# Side-chain replacements in a minibinder against CinA

The target was damage-inducible protein CinA from Alphaproteobacteria.

Target sequence: MNPIAAMIIEQATASRVMIAAAESCTGGMVAAALTDIPGSSMVLDRGFVTYSNTAKAEMLGVDPAIISHHGAVSEEVVRAMAAGALNSIAHSGSKLAVSVSGVAGPGGGSDEKPVGLVWFGIAGQAGNRLSLEAEQVIFPGDRGQIRQKAADHALQLLLDRL

Starting binder sequence: MKKYTITVTLDATKRNRRDGLIINRHSEATVTSDGPPTRKSVRKSLDEMMKHNDHFFDDDDDDLSASATVTVTETVEDDD

Predicted structure:
Amino acid sequence: MNPIAAMIIEQATASRVMIAAAESCTGGMVAAALTDIPGSSMVLDRGFVTYSNTAKAEMLGVDPAIISHHGAVSEEVVRAMAAGALNSIAHSGSKLAVSVSGVAGPGGGSDEKPVGLVWFGIAGQAGNRLSLEAEQVIFPGDRGQIRQKAADHALQLLLDRL
Amino acid sequence: MKKYTITVTLDATKRNRRDGLIINRHSEATVTSDGPPTRKSVRKSLDEMMKHNDHFFDDDDDDLSASATVTVTETVEDDD
Repeated sequence: MNPIAAMIIEQATASRVMIAAAESCTGGMVAAALTDIPGSSMVLDRGFVTYSNTAKAEMLGVDPAIISHHGAVSEEVVRAMAAGALNSIAHSGSKLAVSVSGVAGPGGGSDEKPVGLVWFGIAGQAGNRLSLEAEQVIFPGDRGQIRQKAADHALQLLLDRL
Repeated sequence: MKKYTITVTLDATKRNRRDGLIINRHSEATVTSDGPPTRKSVRKSLDEMMKHNDHFFDDDDDDLSASATVTVTETVEDDD
């Protein structure tokens, strides 16, 4: 069991925060780490695996024009993915969503978007406070290592806001 | 009717000196209220942003560049 995921479940339960995850390059690893923890059904509302651009638009409401102009691995897209995931939670109380989109490799990189580049979005609502955040990291390693590091990083971003 | 929004923005870059890992972060949070913000409510909004970023700032071996702004905006709902 992932110790960051365990802390997320514990703290989200204590604070009554509902969580969603929107994943591309991590393929469901964030949601899986959370569901691995007993009691996760109390706070994990849903997860999305939007591996295609069409899925991002249809499932999360990401504007196709944003994807066309900025690419799927971009600040603009992960912000939209996180907001879409957040808004899908029908809960009226506090809620939090994380999104992940990146270049896991070994191919698919460019000078502007190298292999290992992963963008994260975080969206939150607590009472009258709304937050929307984005972060990029370039991780070293092979495809499996990049995906695992990205999943762990997404979990840490959730934990930091609990 | 007047509405007030406190917006806190944090822009930060850190580089770990040992492995060279670079993280670029942009955070924005807003709080809306019916009455004018006070020094206490503005400080609370900034403190909450800093608390949510404590882990980011927590490594002595990082080179860090960061800036934060706090903006209070009054909105009047009489458009046109």

All structures and binding outcomes were computed, and none was tested by experiment.

## The pairing strand and neighbouring helix

The first mutant changed binder Glu28 to Ile, Ala29 to Gly and Glu48 to Ser. On the binder's second strand, Glu28 had paired its backbone with target Leu132 and Ala29 had rested on target Ser131, while helix residue Glu48 had formed a salt bridge with target Arg129. The modelled interaction weakened, so the starting design remained the reference. Ile28 kept the pairing and met target Arg79, but Gly29 and Ser48 hardly reached the target, a loss that may have outweighed the new contact.

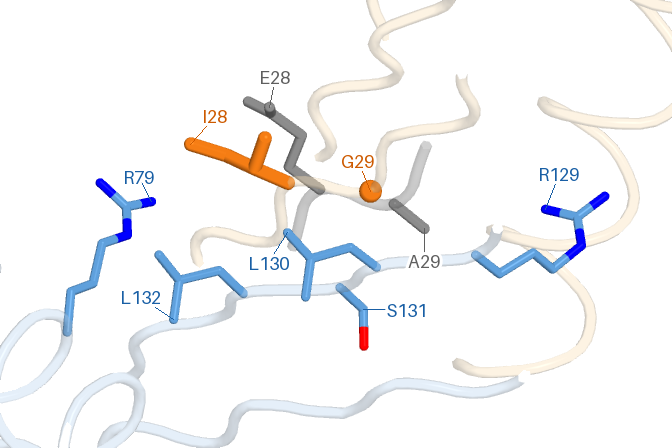
Binder Glu28 to Ile and Ala29 to Gly, with old side chains gray, new ones orange, and target Arg79 and Arg129 through Leu132 blue. Only one of the repeated predictions is pictured each time, with dashes for its possible hydrogen bonds; a bond that most other predictions lack is treated as absent in the text.

Binder Ala29 to Ser and Glu48 to Ala were next combined with His52 to Leu, whose histidine had lain against target Arg161. Again the modelled interaction was weaker. Ser29 and Ala48 only grazed the target, and Leu52 made no lasting contact. A new salt bridge from binder Glu28 to target Arg79 apparently did not compensate.

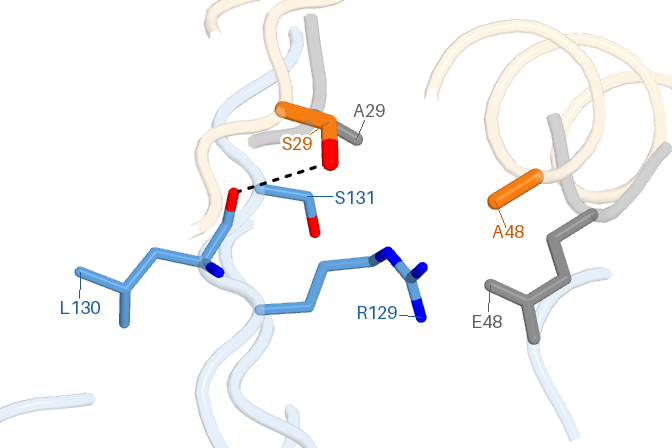
Binder Ala29 to Ser and Glu48 to Ala, with target Arg129, Leu130 and Ser131.

A single replacement, binder Leu21 to Ile, altered a residue that had leaned on target Val137. It strengthened the modelled interaction, and this mutant became the reference. Ile21 lay against target Pro140 instead, suggesting that its branched shape better suited this nonpolar end of the site.

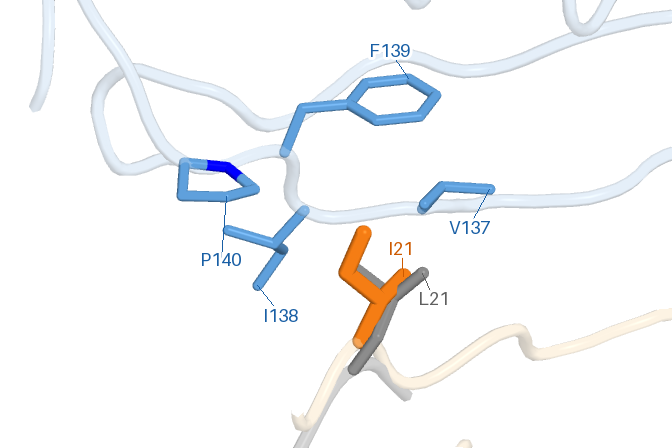
Binder Leu21 to Ile, with target Val137 through Pro140.

Binder Ile23 to Arg, Arg25 to Asn and Val31 to Pro followed. Ile23 had covered target Glu135 and Val137, Arg25 had formed a salt bridge with that glutamate, and Val31 had touched target Arg129. The modelled interaction became far weaker, and the binder could not be placed reliably. Lost nonpolar contact, lost charge pairing and proline's poor fit in a strand were all plausible causes.

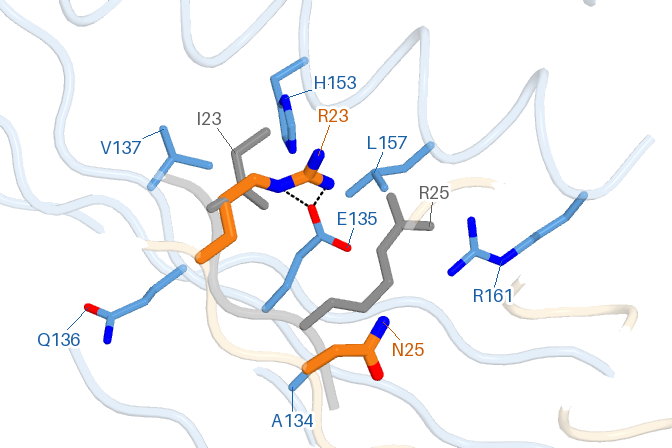
Binder Ile23 to Arg and Arg25 to Asn, with target residues including Glu135, Val137 and Arg161.

Another mutant carried binder His26 to Ile, Ser27 to Ile and Ala29 to Ser. His26 had touched target Glu75 and Trp119 while pairing with Ala134, Ser27 had hydrogen-bonded to target Glu133, and Ala29 had met target Ser131. The result was a much weaker modelled interaction. Ile26 preserved its contacts, but Ser29 made little contact and binder Thr32 lost its backbone pairing with target Asn128. Ile27 set a nonpolar group against the glutamate in place of a hydrogen bond, which probably contributed.

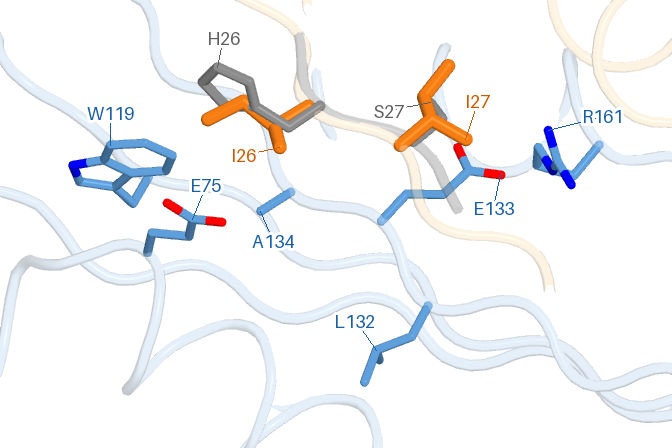
Binder His26 to Ile and Ser27 to Ile, with target residues including Glu75, Trp119 and Glu133.

## The first strand, pairing strand and helix

Binder Asp11 to Leu changed a first-strand residue with no persistent target contact. The modelled interaction was essentially unchanged, and the reference was kept. Leu11 also stayed clear of the target. Shifts elsewhere, including a salt bridge from binder Glu28 to target Arg79, brought no net gain.

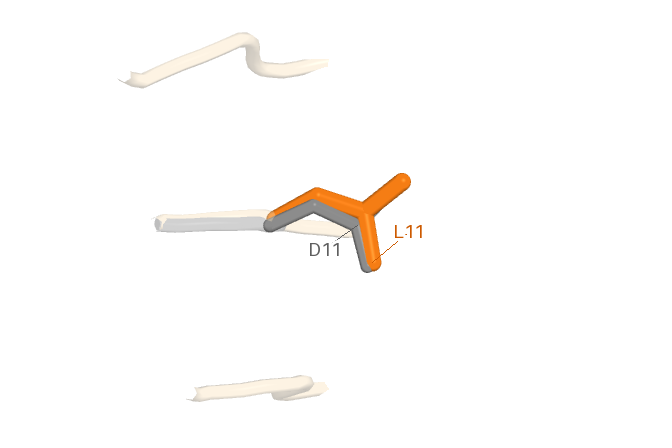
Binder Asp11 to Leu, with no target residue near enough to draw.

Binder His26 to Tyr, Ala29 to Gln, Thr32 to Ser and Met49 to Trp were tested together. His26 had contacted target Glu75, Trp119 and Ala134, Ala29 had met target Ser131, Thr32 had paired with target Asn128, and Met49 had skimmed target Arg129. The modelled interaction weakened. The strand positions kept their partners and Gln29 added target Arg129, while Trp49 found no stable partner. The cost may have been indirect, since binder Ser27 lost its hydrogen bond to target Glu133 and binder Asn24 sat less closely against target Gln136.

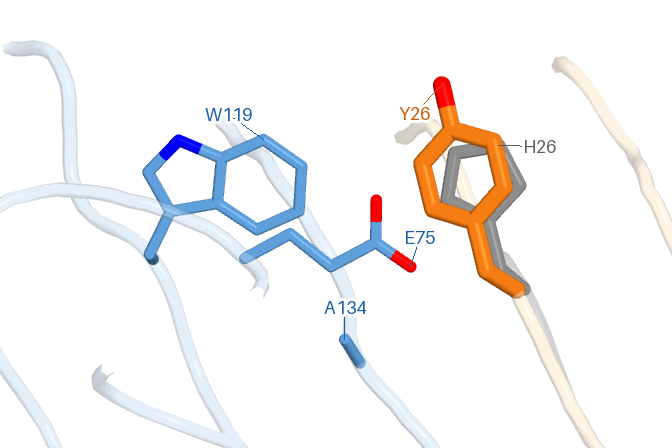
Binder His26 to Tyr, with target Glu75, Trp119 and Ala134.

The next mutant combined binder Arg25 to Gly, Glu48 to Tyr, His52 to Phe and Asn53 to His. In the reference, Arg25 had paired with target Glu135 and His52 had rested on target Arg161, while Glu48 and Asn53 only brushed target Arg129 and Arg161, respectively. A far weaker modelled interaction resulted, with no dependable bound arrangement. Glycine removed a positive charge and may have loosened the strand, although the ring-bearing helix replacements could also have interfered.

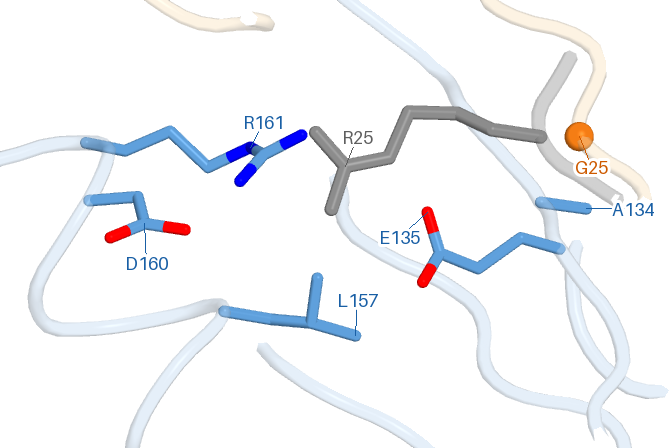
Binder Arg25 to Gly, with target residues including Glu135 and Arg161.

Binder Glu28 to Asp, Ser33 to Asp, His52 to Gln and Asp60 to Pro came next. Glu28 had paired with target Leu132 and His52 had touched target Arg161, whereas the others had lacked stable contacts. The modelled interaction grew stronger, and all four replacements entered the reference. Both old contacts survived, Asp28 added a salt bridge to target Arg79, and Gln52 hydrogen-bonded to target Arg129 and Glu133. Asp33 grazed target Asn128, and Pro60 stayed clear. The added polar bonds may have outweighed losses elsewhere, including binder Thr32's backbone pairing, but no replacement was isolated.

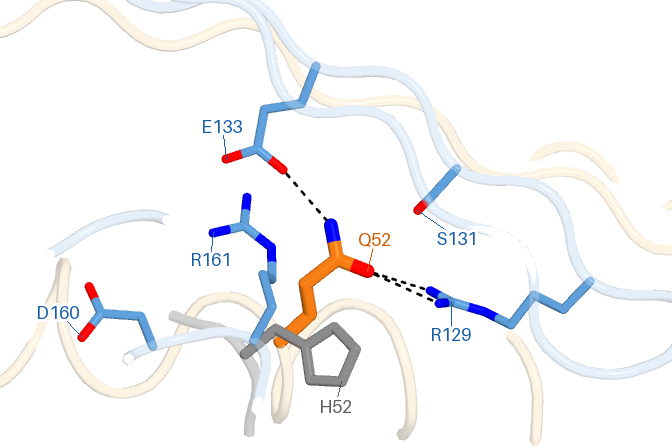
Binder His52 to Gln, with target residues including Arg129, Glu133 and Arg161.

## The strand ends and surrounding scaffold

Binder Ala29 to Leu, Thr30 to Ile and Leu64 to Val were then introduced. Ala29 had touched target Ser131, Thr30 had paired with the backbone of target Leu130, and Leu64 had made no lasting contact. This strengthened the modelled interaction and gave a new reference. Ile30 kept the pairing and added side-chain contact with Leu130 of the target, a plausible hydrophobic gain. Leu29 made only glancing contact, and Val64 none. Binder Thr32 regained its pairing, while binder Gln52 lost its hydrogen bonds.

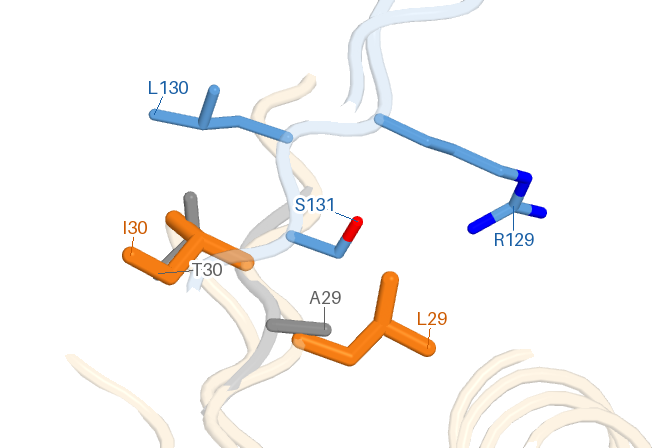
Binder Thr30 to Ile and Ala29 to Leu, with target Arg129, Leu130 and Ser131.

A further mutant carried binder Ile21 to Ala, Thr32 to Val, Asn53 to Asp and Phe56 to Tyr. Thr32 had paired with target Asn128. The others had made marginal contacts, Ile21 around target Pro140, Asn53 with target Glu133 and Phe56 with target Glu135. The modelled interaction weakened sharply. Val32 and Tyr56 behaved like their predecessors, Ala21 lost contact, and Asp53 brushed target Arg161. Binder Arg25 lost a salt bridge it had acquired with target Glu133, and binder Asn24 lost a hydrogen bond to target Gln136. An added negative charge near the target's glutamates may have disturbed this network.

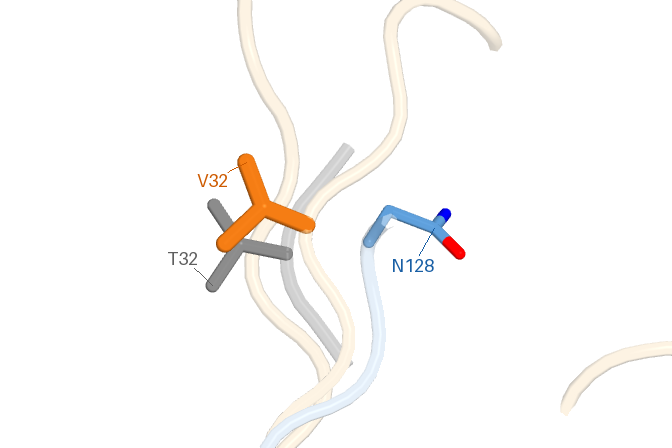
Binder Thr32 to Val, with target Asn128.

Binder Arg18 to Lys, Gly35 to Glu, Asn53 to Gln and Val72 to Leu were combined next. Of the old residues, only Asn53 had reached the target, lightly, at Glu133. The modelled interaction became stronger, and the set was carried forward. Gln53 hydrogen-bonded to that glutamate while the other three remained out of contact. The longer neutral amide was the likeliest explanation, though effects on the binder's fold could not be excluded.

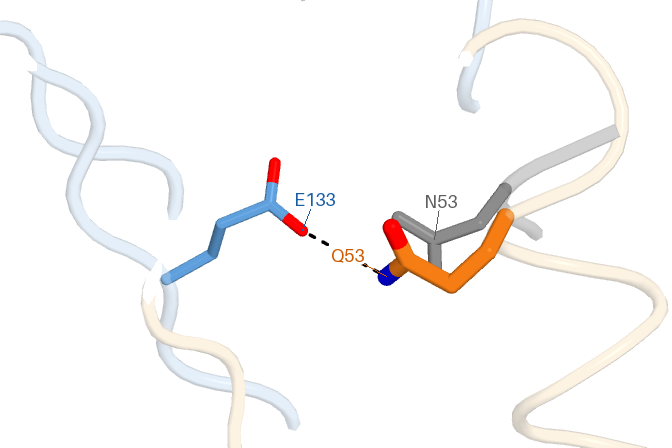
Binder Asn53 to Gln, with target Glu133.

## Both faces of the pairing strand

Binder Arg25 to Val, Asp28 to Tyr and Gln53 to Tyr were made together. Arg25 had formed salt bridges with target Glu133 and Glu135, Asp28 had done so with target Arg79, and Gln53 had bonded to target Glu133. The modelled interaction was far weaker than the reference's. Val25 still touched target Glu135, Tyr28 lay on target Arg79 and Leu132, and Tyr53 hydrogen-bonded to target Glu133 and Arg161. These neutral contacts apparently could not replace the charge pairs.

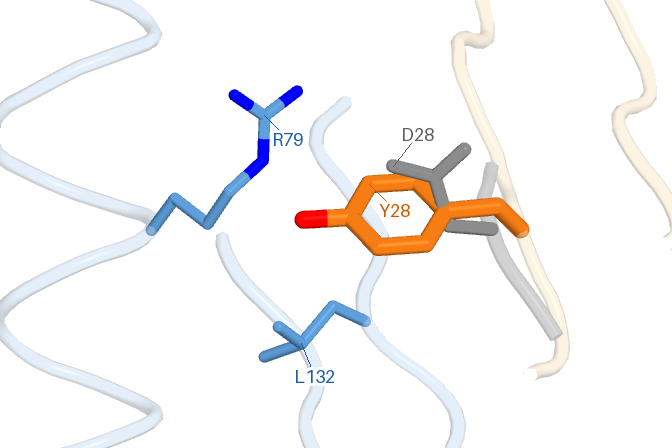
Binder Asp28 to Tyr, with target Arg79 and Leu132.

Binder Leu29 to Phe enlarged a side chain that had skimmed target Arg129, Leu130 and Ser131. The modelled interaction stayed about level, and leucine was retained. Phe29 settled against target Arg129, but this extra contact seemed to add little.

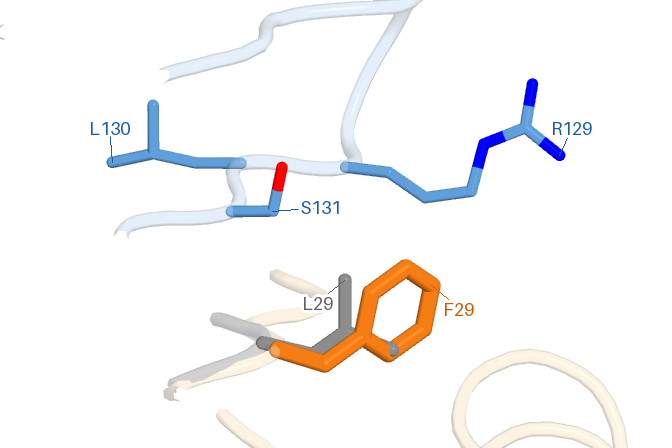
Binder Leu29 to Phe, with target Arg129, Leu130 and Ser131.

Binder Ile22 to Asn altered a residue in slight contact with target Gln136, Val137 and Ile138. No appreciable change in the modelled interaction followed, and the reference stood. Asn22 was equally peripheral, which probably explained the tolerance. Nearby, binder Asn24 exchanged a hydrogen bond to target Gln136 for simple packing.

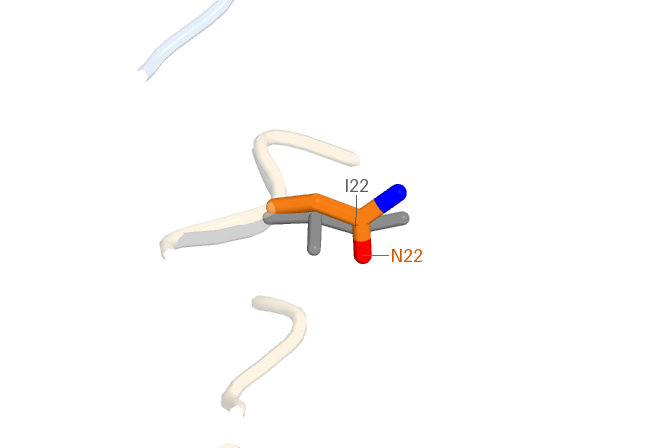
Binder Ile22 to Asn, with no target residue close enough to be drawn.

## The whole interface

The best design was the mutant that introduced Gln53, and its modelled interaction was far stronger than that of the start, with a confidently predicted interface. Its new residues were Lys18, Ile21, Asp28, Leu29, Ile30, Asp33, Glu35, Gln52, Gln53, Pro60, Val64 and Leu72.

Final binder sequence: MKKYTITVTLDATKRNRKDGIIINRHSDLIVTDDEPPTRKSVRKSLDEMMKQQDHFFDDPDDDVSASATVTLTETVEDDD

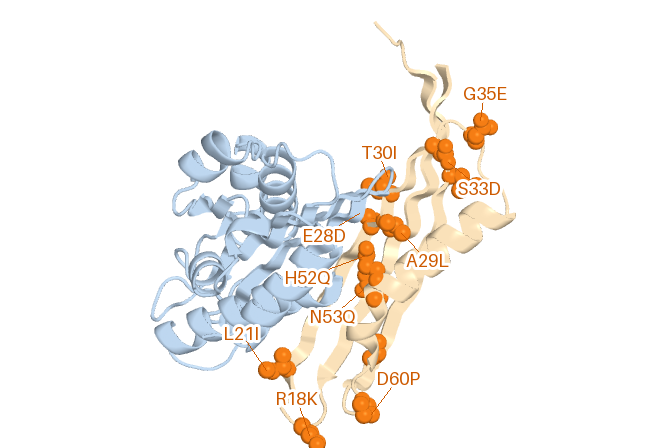
The final complex, with the target pale blue, the binder pale orange and side chains that differ from the start as orange spheres.

The predictions favored a binder strand whose residues 24, 26, 28, 30 and 32 paired by backbone with target Gln136, Ala134, Leu132, Leu130 and Asn128. Branched nonpolar side chains suited its ends: Ile21 near target Pro140, Ile23 on target Val137, Ile30 on target Leu130 and Val31 along target Arg129. Its middle called for complementary polar groups, with Arg25 facing target Glu133 and Glu135, Ser27 bonding to target Glu133, and Asp28 facing target Arg79. From the binder helix, Gln53 also bonded to target Glu133, while Glu48 and His55 lay against target Arg129 and Asp160.

The predictions disfavored mutants that removed binder Arg25, put glycine or proline in the strand, made position 27 or 28 hydrophobic, shortened Glu48 or placed an acid at 53, although each of these came with other replacements. Single replacements at binder positions 11 and 22, or more bulk than leucine at 29, made little predicted difference.